The site on small ribosomal subunit protein bS6 poses a mixed chemical problem. Its β-strands display hydrophobic and aromatic side chains with an arginine among them, flanked by a lysine-rich loop and a helix bearing glutamates. An antibody Fv has to cover the greasy surface while accommodating charges of both signs and the polar groups it takes out of water.

Target sequence: MNCYEHTFIAKQDLSESQNQKLIDKYENIINKNLGKVLKTEKWGLRNLAYKIKNNRKGFYFHIKFEGVGKTVEELEGAENIDEILLRFLTVKVKKHDLDINYFEKKDDYKP

Starting Fv: VH: QVQLVQSGAEVKKPGASVKVSCKAFGYTFTKYGIHWVRQAPGQGLEWVGWIHPDDGEANYAQKFQGRVTMTRDTSISTAYMELSRLRSDDTAVYYCARERQRTQLLAIWGQGTMVTVSS VL: DIQMTQSPSSVSASVGDRVTIACRASESFIFFVNWYQQRPGKAPQLLIYATSTLHSGVPSRFSGSGSGTDFTLTINSLQPEDFATYYCQQGFDGLITFGGGTKLEIK

Folding the sequences together gives this model.
């Protein structure tokens, strides 16, 4: 089992209910494909550096999980065809630090 | 198998424009963004901008706003970068690069196009 | 805009040496960096992505690490073919920024 940190950005116009459904979707893919979700963080709606698919903002999500190469392949394969997603990335790390949140779970830093 | 092939070297005078092409092979052109990166002689890499071939949406580095236009022709799997009002400090090798999936990871690079601006 | 500062700008080392190249972000946090190798007269080549994952075909003597604002590229046993310039790069949400580069010279 390897430790992974996964970050993805979704379109700006999602409701809180839609955001939760998106989290549930990708947590389920991880859990069903030889993985184990350890922590999921909502980093909120944040400005993008440039407009992506007509979005100037996006909802950021971060998942810390354990798994294998197949776990990442299935996760990213599903994300790659998901029209709600703008960006995603998986980073392999040596170990998780579950006490660290890279961002506060906050609203956009500028209205 | 997957590759990007760029147009040949250009020599231009100050005030002119240049249009560099980048033809994609071996993949579905409209699925991945194309970035442009330049490198002046003896200098580092400088991001110019990117275009998504699907809808033609483009974003440019602030330094190039107003002088650069990125376009594509999906029928021939080709991206273009046009830089106008050239000056001598635009002399550089211009690279196109394809991102890997939706992760601004530049895994596939073209061979580069030398653009020389001299009077 | 996030600025990426590489150090050193150049380094001379001998075959077999361990070399470490640093890359620092101007923001308090970035998600990851990618590293590129550029040999003289050639296009850049992807070396390491997502901070620590080696690209296909990259020798295991290369490694990457870091988090937050501080990232490193390490070459554990320098070889003659490692003569090149190395660039870090960040970008996730639309803007790409490269470090200024580190030229590695082998003596």
């Amino acid at each position: 089992m390897n430790c992974y940190e996964h970050t993805f950005i979704a379109k700006q116009d999602l409701s809180e209910s839609q955001n939760q459904k998106l989290i549930d979707k990708y947590e389920n893919i991880i859990n069903k494909n030889l993985g184990k979700v350890l922590k999921t963080e909502k980093w909120g709606l944040r400005n993008l550096a440039y407009k992506i698919k007509n979005n100037r903002k996006g909802f950021y999500f971060h998942i810390k999980f354990e798994g294998v190469g197949k776990t990442v392949e299935e996760l990213e394969g599903a994300e790659n065809i998901d029209e709600i997603l703008l960006r995603f990335l998986t980073v392999k790390v040596k170990k998780h630090d579950l006490d660290i949140n890279y961002f506060e779970k906050k609203d956009d830093y500028k209205p | 198998q997957v590759q990007l092939v760029q147009s040949g070297a250009e020599v231009k005078k100050p005030g002119a424009s240049v249009k560099v092409s980048c033809k994609a092979f071996g993949y579905t052109f409209t699925k991945y963004g194309i970035h442009w990166v330049r490198q002046a002689p003896g200098q580092g890499l400088e991001w110019v901008g990117w275009i998504h071939p699907d809808d033609g949406e483009a974003n440019y580095a602030q330094k190039f706003q107003g002088r650069v236009t990125m376009t594509r022709d999906t029928s021939i799997s080709t991206a273009y970068m046009e830089l106008s009002r050239l000056r001598s400090d635009d002399t550089a090798v211009y690279y196109c690069a394809r991102e890997r999936q939706r992760t601004q990871l530049l895994a596939i690079w073209g061979q580069g196009t030398m653009v020389t601006v001299s009077s | 805009d996030i600025q990426m500062t590489q150090s050193p700008s150049s380094v001379s080392a001998s075959v077999g040496d361990r070399v470490t190249i640093a890359c620092r972000a101007s923001e308090s946090f970035i998600f990851f960096v990618n590293w590129y190798q550029q040999r003289p007269g050639k296009a850049p080549q992807l070396l390491i992505y997502a901070t620590s994952t080696l690209h296909s075909g990259v020798p295991s003597r290369f490694s990457g690490s870091g988090s937050g604002t501080d990232f490193t590229l390490t070459i554990n046993s320098l070889q003659p073919e490692d003569f090149a310039t190395y660039y870090c790069q960040q970008g996730f949400d639309g803007l790409i920024t490269f470090g200024g580069g580190t030229k590695l010279e082998i003596k």

The structures and binding changes described here are all predictions of a computational model, not experimental observations. Numbering runs sequentially along each chain rather than by an antibody scheme, and binder residues are labelled heavy or light.

In the starting design, light Phe31, Phe32 and Phe92 lie against the target's strands. Heavy Trp47, heavy Asn59 and light Leu95 gather around target Tyr50 in the loop, while CDR-H3 reaches toward target Asn80 at the end of the helix.

The first variant, heavy R102W, is predicted to weaken binding. The arginine, in CDR-H3, hydrogen-bonds to the backbone of target Asn80, Asp82 and Leu85 and rests against target Arg87 and Phe88. With tryptophan, the model finds no reliable pose, so there are no new contacts to read. A rigid indole with a single donor is probably a poor substitute for a flexible cation among backbone carbonyls.

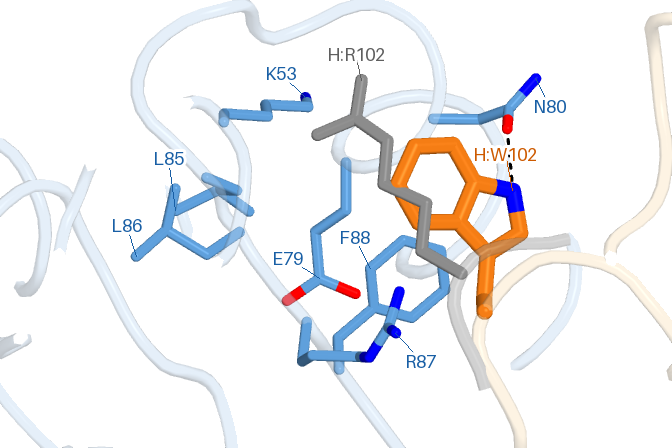
Heavy R102W near target Lys53, Asn80, Leu85, Arg87 and Phe88, with the old side chain in gray, the new one in orange and target residues in blue. These views use one predicted model apiece and draw its polar contacts as dashes; a bond that most other predictions lack is treated as absent in the text.

Light F31R, in CDR-L1, is predicted to be neutral. The phenylalanine lies against target Thr7, Trp43 and Phe103, whereas the arginine settles on target Tyr102. Light Phe29 loses its own contact with that tyrosine, and light Asp93 loses its hydrogen bond to target Tyr60. This part of the interface seems able to rearrange at little cost, but the mutation gains nothing and is not kept.

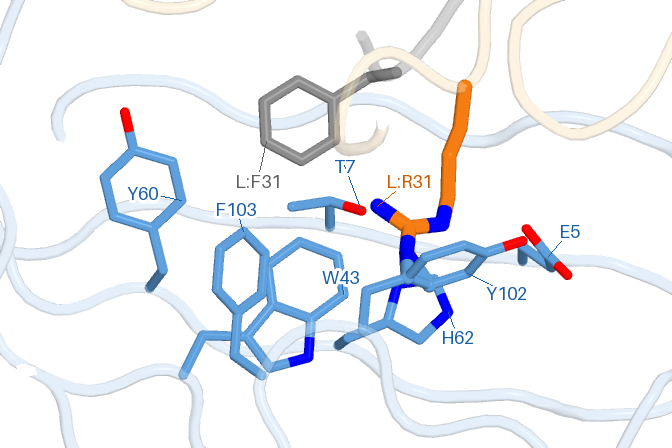
Light F31R with target Thr7, Trp43, Tyr60, Tyr102 and Phe103.

With light F31Y + D93W, predicted affinity falls. Besides changing the ring at light 31, this removes a CDR-L3 aspartate that hydrogen-bonds to target Tyr60 and the backbone of target Ala49. The modelled complex is too uncertain to interpret. Putting an indole into that polar spot is a plausible cause, although the two mutations cannot be separated here.

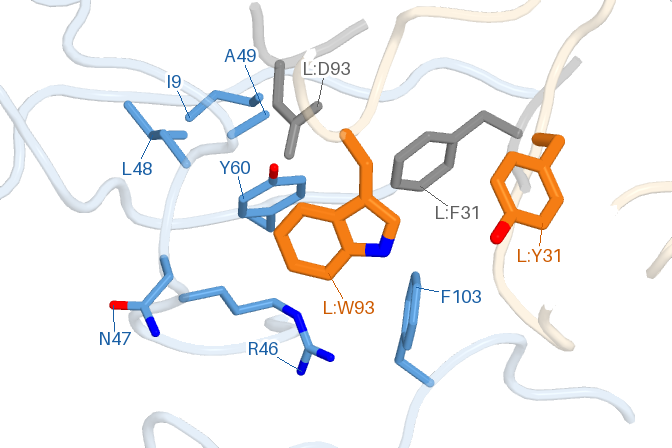
Light F31Y + D93W laid onto the earlier design's pose, with target Ile9, Ala49, Tyr60 and Phe103.

Heavy E99D + light F32Y is also predicted to be deleterious. Beforehand, heavy Glu99 in CDR-H3 only grazes target Arg87, and light Phe32 in CDR-L1 sits on target Leu89. Both changes are conservative, one removing a methylene and the other adding a hydroxyl, yet the Fv can no longer be placed with confidence. The hydroxyl might crowd a hydrophobic surface, but the contacts do not say which mutation is responsible.

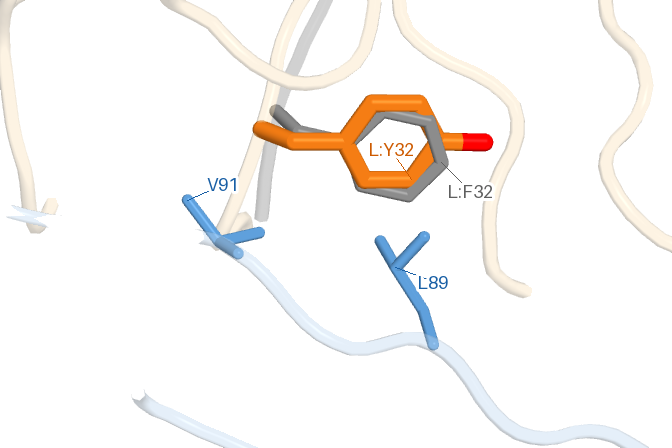
Light F32Y beside target Leu89 and Val91.

Heavy N59I, in CDR-H2, is predicted to weaken binding. The asparagine both leans on target Tyr50 and hydrogen-bonds to the backbone of target Lys51. The variant yields no dependable structure, but an isoleucine side chain cannot make that bond, and its β-branch may fit badly against the loop. The starting Fv remains the best design so far.

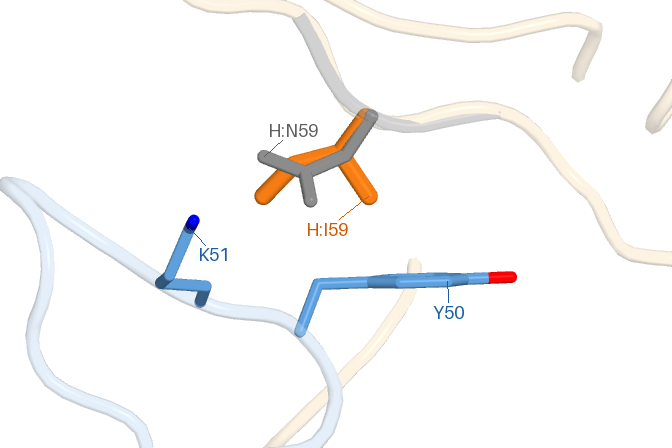
Heavy N59I laid onto the earlier design's pose, next to target Tyr50 and Lys51.

Predicted affinity rises with heavy R102K, which becomes the best design so far. Lysine keeps the arginine's hydrogen bonds to the backbone of target Asn80, Asp82 and Leu85 and adds one to that of target Glu79. It nestles against target Asn80, Leu86 and Phe88, and its main chain pairs with that of Phe88. The arginine's close approach to the like charge of target Lys53 is gone, and heavy Glu57 gains a bond to the backbone of target Asn54. Carbonyls clustered at the C-terminal end of a helix make a natural site for a compact ammonium group, which would explain why lysine outperforms arginine and tryptophan trails both.

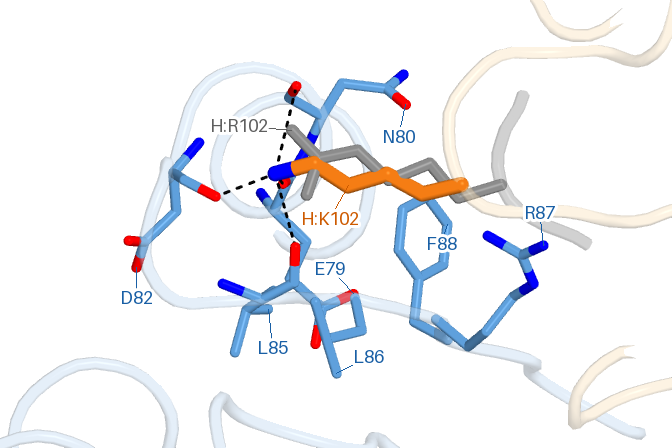
Heavy R102K among target Glu79, Asn80, Asp82, Leu85, Leu86, Arg87 and Phe88.

On that background, heavy T103S + L105I is predicted to be beneficial, and both CDR-H3 mutations are carried forward. Their direct contacts are modest. The threonine rested on target Phe88, while the serine only brushes that ring and target Arg87. The isoleucine just reaches target Leu89, where the leucine had no consistent partner. More happens nearby: heavy Arg100 forms a salt bridge with target Glu76, heavy Gln104 hydrogen-bonds to target Tyr50, and heavy Trp50 closes against the same tyrosine, which gives up its bond to the backbone of heavy Tyr60. The pair probably reseats the loop so that its neighbours engage better, though this variant alone credits neither mutation.

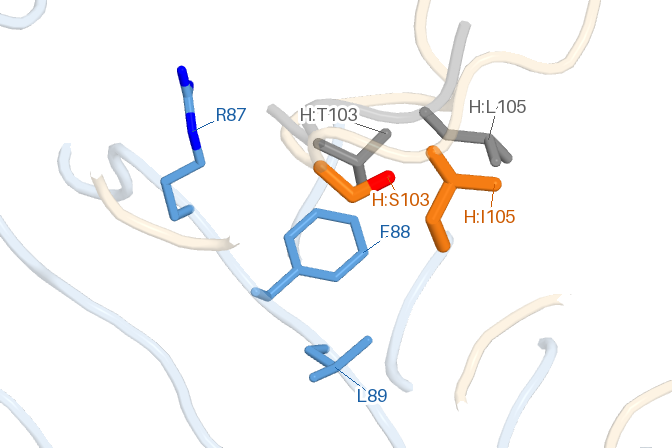
Heavy T103S + L105I with target Arg87, Phe88 and Leu89.

Adding heavy H52D is predicted to strengthen binding further, and it joins the best design so far. The CDR-H2 histidine made only glancing contact with target Lys53, whereas the aspartate forms a salt bridge with it. Heavy Lys102 loses some packing against target Leu85, and light Asp93 loses its main-chain bond to target Ala49. Giving the basic loop a complementary charge apparently outweighs both losses.

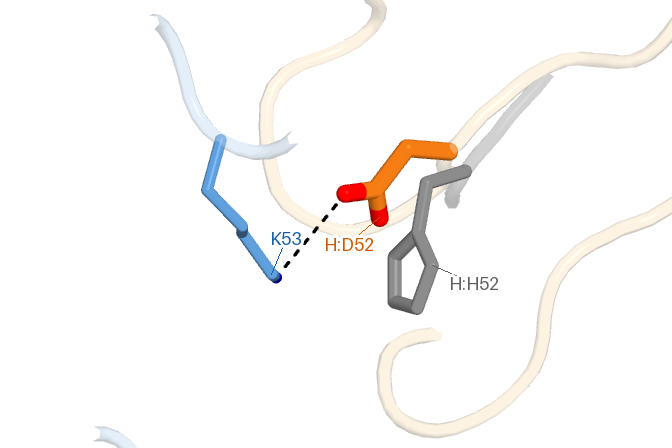
Heavy H52D facing target Lys53.

Predicted affinity falls sharply with heavy Q104F, and the glutamine stays. From CDR-H3, this residue hydrogen-bonds to both target Tyr50 and target Arg87, tying the loop to the strand. Phenylalanine still lies against the arginine but makes neither bond, and the hydrogen bond from heavy Trp50 to target Tyr50 goes as well. The likely penalty is that polar groups in the middle of the interface are covered without being given partners.

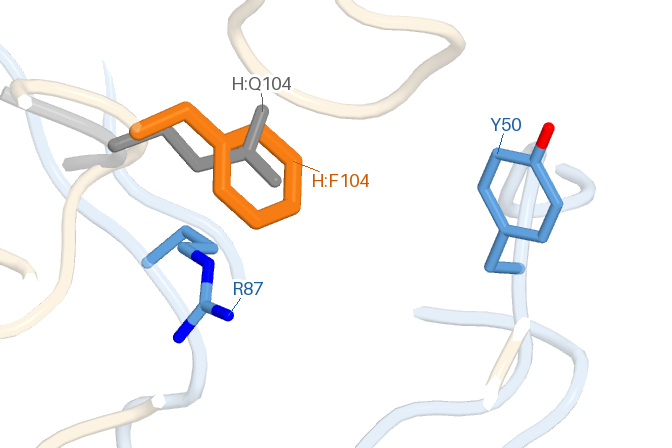
Heavy Q104F with target Tyr50 and Arg87.

Light D93G is predicted to be deleterious and is set aside. In the best design so far, the aspartate rests against target Tyr60 and hydrogen-bonds to it. Glycine leaves only faint contacts with target Ile9, Leu48, Ala49 and Pro111, and may also loosen CDR-L3. Because the same hydrogen bond disappeared in light F31R without a predicted penalty, the lost packing or added flexibility may matter as much as the bond itself.

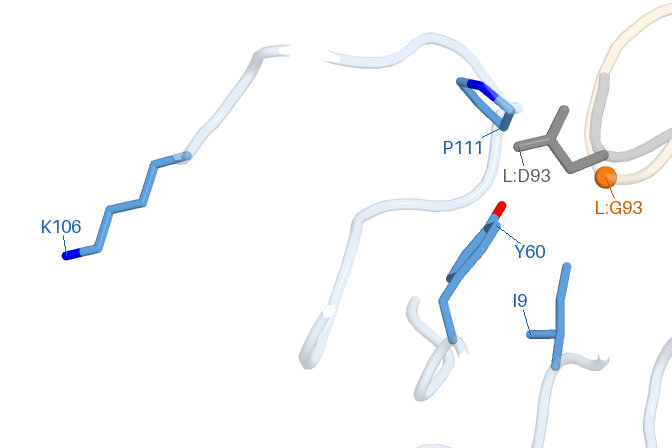
Light D93G with target Ile9, Tyr60, Lys106 and Pro111.

Light F32A is predicted to strengthen binding and is carried forward. The ring lay against target Leu89, while the methyl group merely skims target Leu89 and Val91, so the contacts alone do not explain the gain. Perhaps the ring is too bulky for the light chain to settle comfortably on the strands. That would fit the poor showing of the variant with tyrosine here, though that one carried a second mutation.

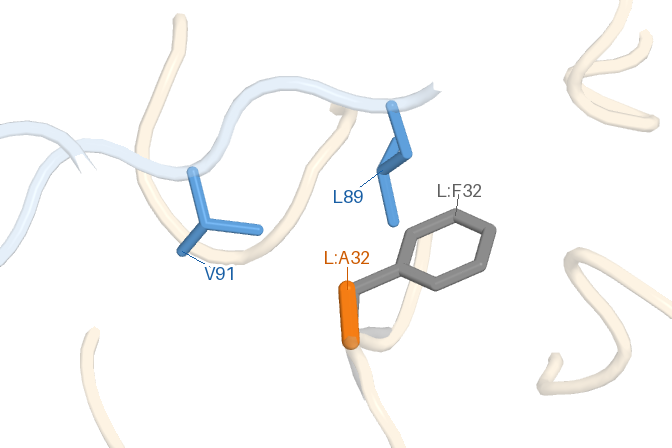
Light F32A beside target Leu89 and Val91.

Light S28D leaves predicted affinity about where it was and is not adopted. The CDR-L1 serine has no persistent contact with the target, and the aspartate gains a salt bridge to target Lys106. An ion pair at the rim, where water competes well, may do no more than repay the cost of desolvating and ordering its two side chains.

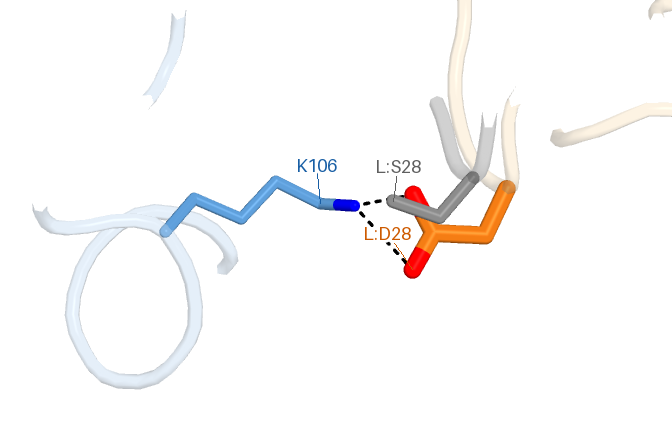
Light S28D near target Lys106.

Heavy E99Q is predicted to be neutral, so the glutamate is retained. Either side chain makes only marginal contact with target Arg87. Elsewhere, heavy Lys31 gains a hydrogen bond to the backbone of target Asn80 and heavy Lys102 regains its packing against target Leu85, without net benefit. The negative charge at heavy 99 therefore seems dispensable, despite the arginine nearby.

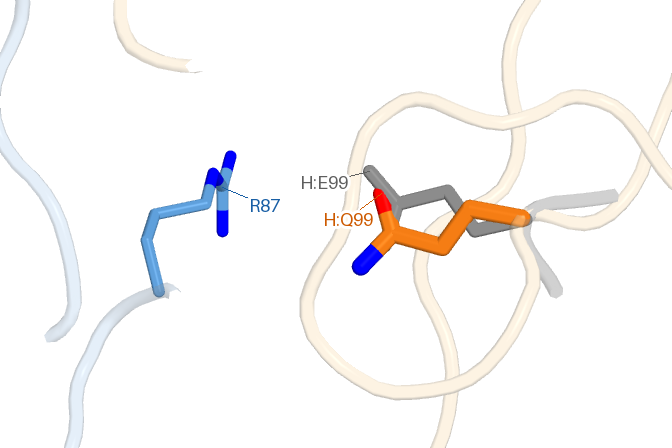
Heavy E99Q near target Arg87.

Heavy S103T, which restores the starting residue, makes no appreciable difference to predicted binding, and the serine stays. Threonine rests on target Phe88 again, where serine only brushed the strand, and heavy Lys102 picks up a bond to the backbone of target Asn80. Since either residue serves here, the earlier gain from heavy T103S + L105I more likely came from the isoleucine, with the caveat that the background has since changed.

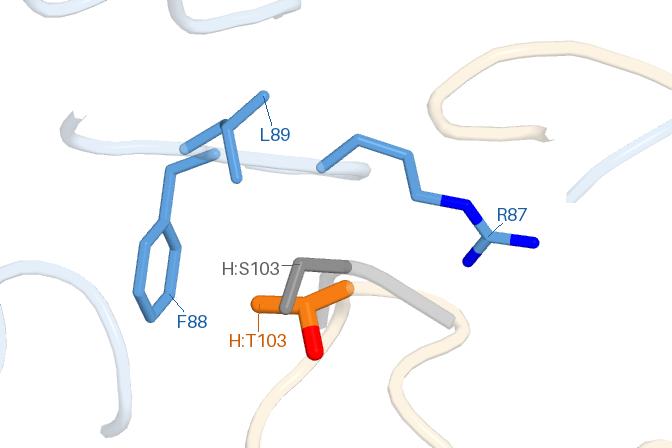
Heavy S103T with target Arg87, Phe88 and Leu89.

Light F29L is likewise predicted to be neutral and is not kept. By this stage the CDR-L1 phenylalanine lies against target Lys106 and Tyr109, whereas leucine finds no lasting contact. Light Ile30 takes over against that tyrosine, and light Ser52 loses its bond to the backbone of target Lys92. As with light F31R, the loop appears to trade one set of contacts for another.

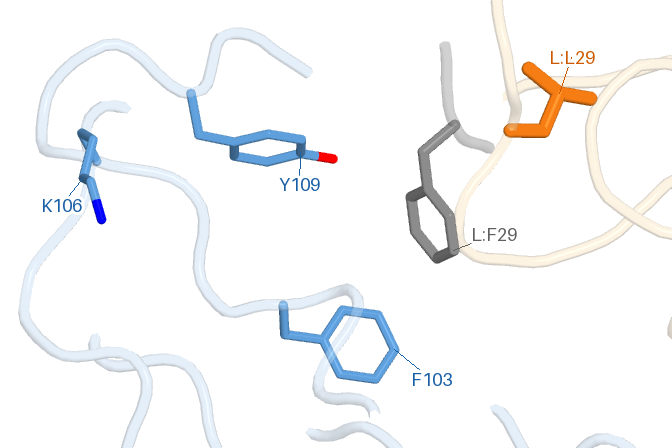
Light F29L with target Phe103, Lys106 and Tyr109.

The best design overall carries heavy H52D + R102K + T103S + L105I and light F32A. It is predicted to bind far more strongly than the starting Fv, and its interface is modelled with confidence.

Final Fv: VH: QVQLVQSGAEVKKPGASVKVSCKAFGYTFTKYGIHWVRQAPGQGLEWVGWIDPDDGEANYAQKFQGRVTMTRDTSISTAYMELSRLRSDDTAVYYCARERQKSQILAIWGQGTMVTVSS VL: DIQMTQSPSSVSASVGDRVTIACRASESFIFAVNWYQQRPGKAPQLLIYATSTLHSGVPSRFSGSGSGTDFTLTINSLQPEDFATYYCQQGFDGLITFGGGTKLEIK

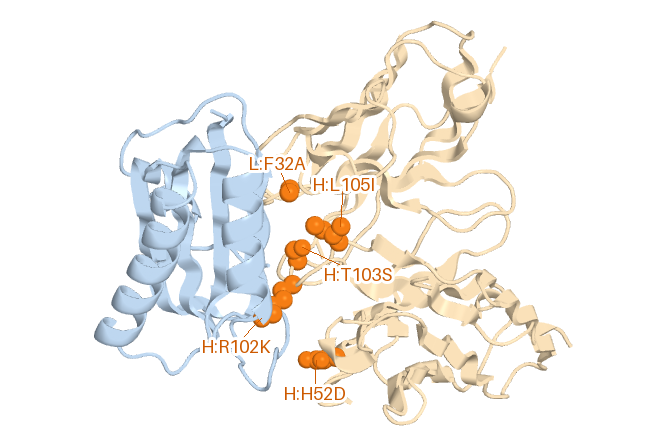
The whole final complex, with the target in pale blue, the binder in pale orange and the side chains that differ from the start as orange spheres.

Against this target, the predictions favor well-placed polar groups on the heavy chain. Heavy 102 does best as a lysine, reaching the backbone carbonyls around target Asp82 and Leu85. Heavy 104 wants a hydrogen-bonding side chain such as glutamine between target Tyr50 and Arg87, with heavy Trp50 and Asn59 supporting the tyrosine. Charges should complement the flanks: heavy Asp52 and Asp54 meet target Lys53, heavy Glu57 meets target Lys51, and heavy Arg100 meets target Glu76. Isoleucine is the likely preference at heavy 105, with either serine or threonine at heavy 103.

On the light chain, the favored design covers the strands with Phe92, a position not varied here, keeps Asp93 against target Tyr60, and has a small residue at position 32. The mutations tried singly at light 28, 29 and 31 and at heavy 99 change little, even when they add a salt bridge. The predictions argue against replacing the polar side chains at heavy 59, 102 and 104 with hydrophobic ones, or cutting light 93 back to glycine.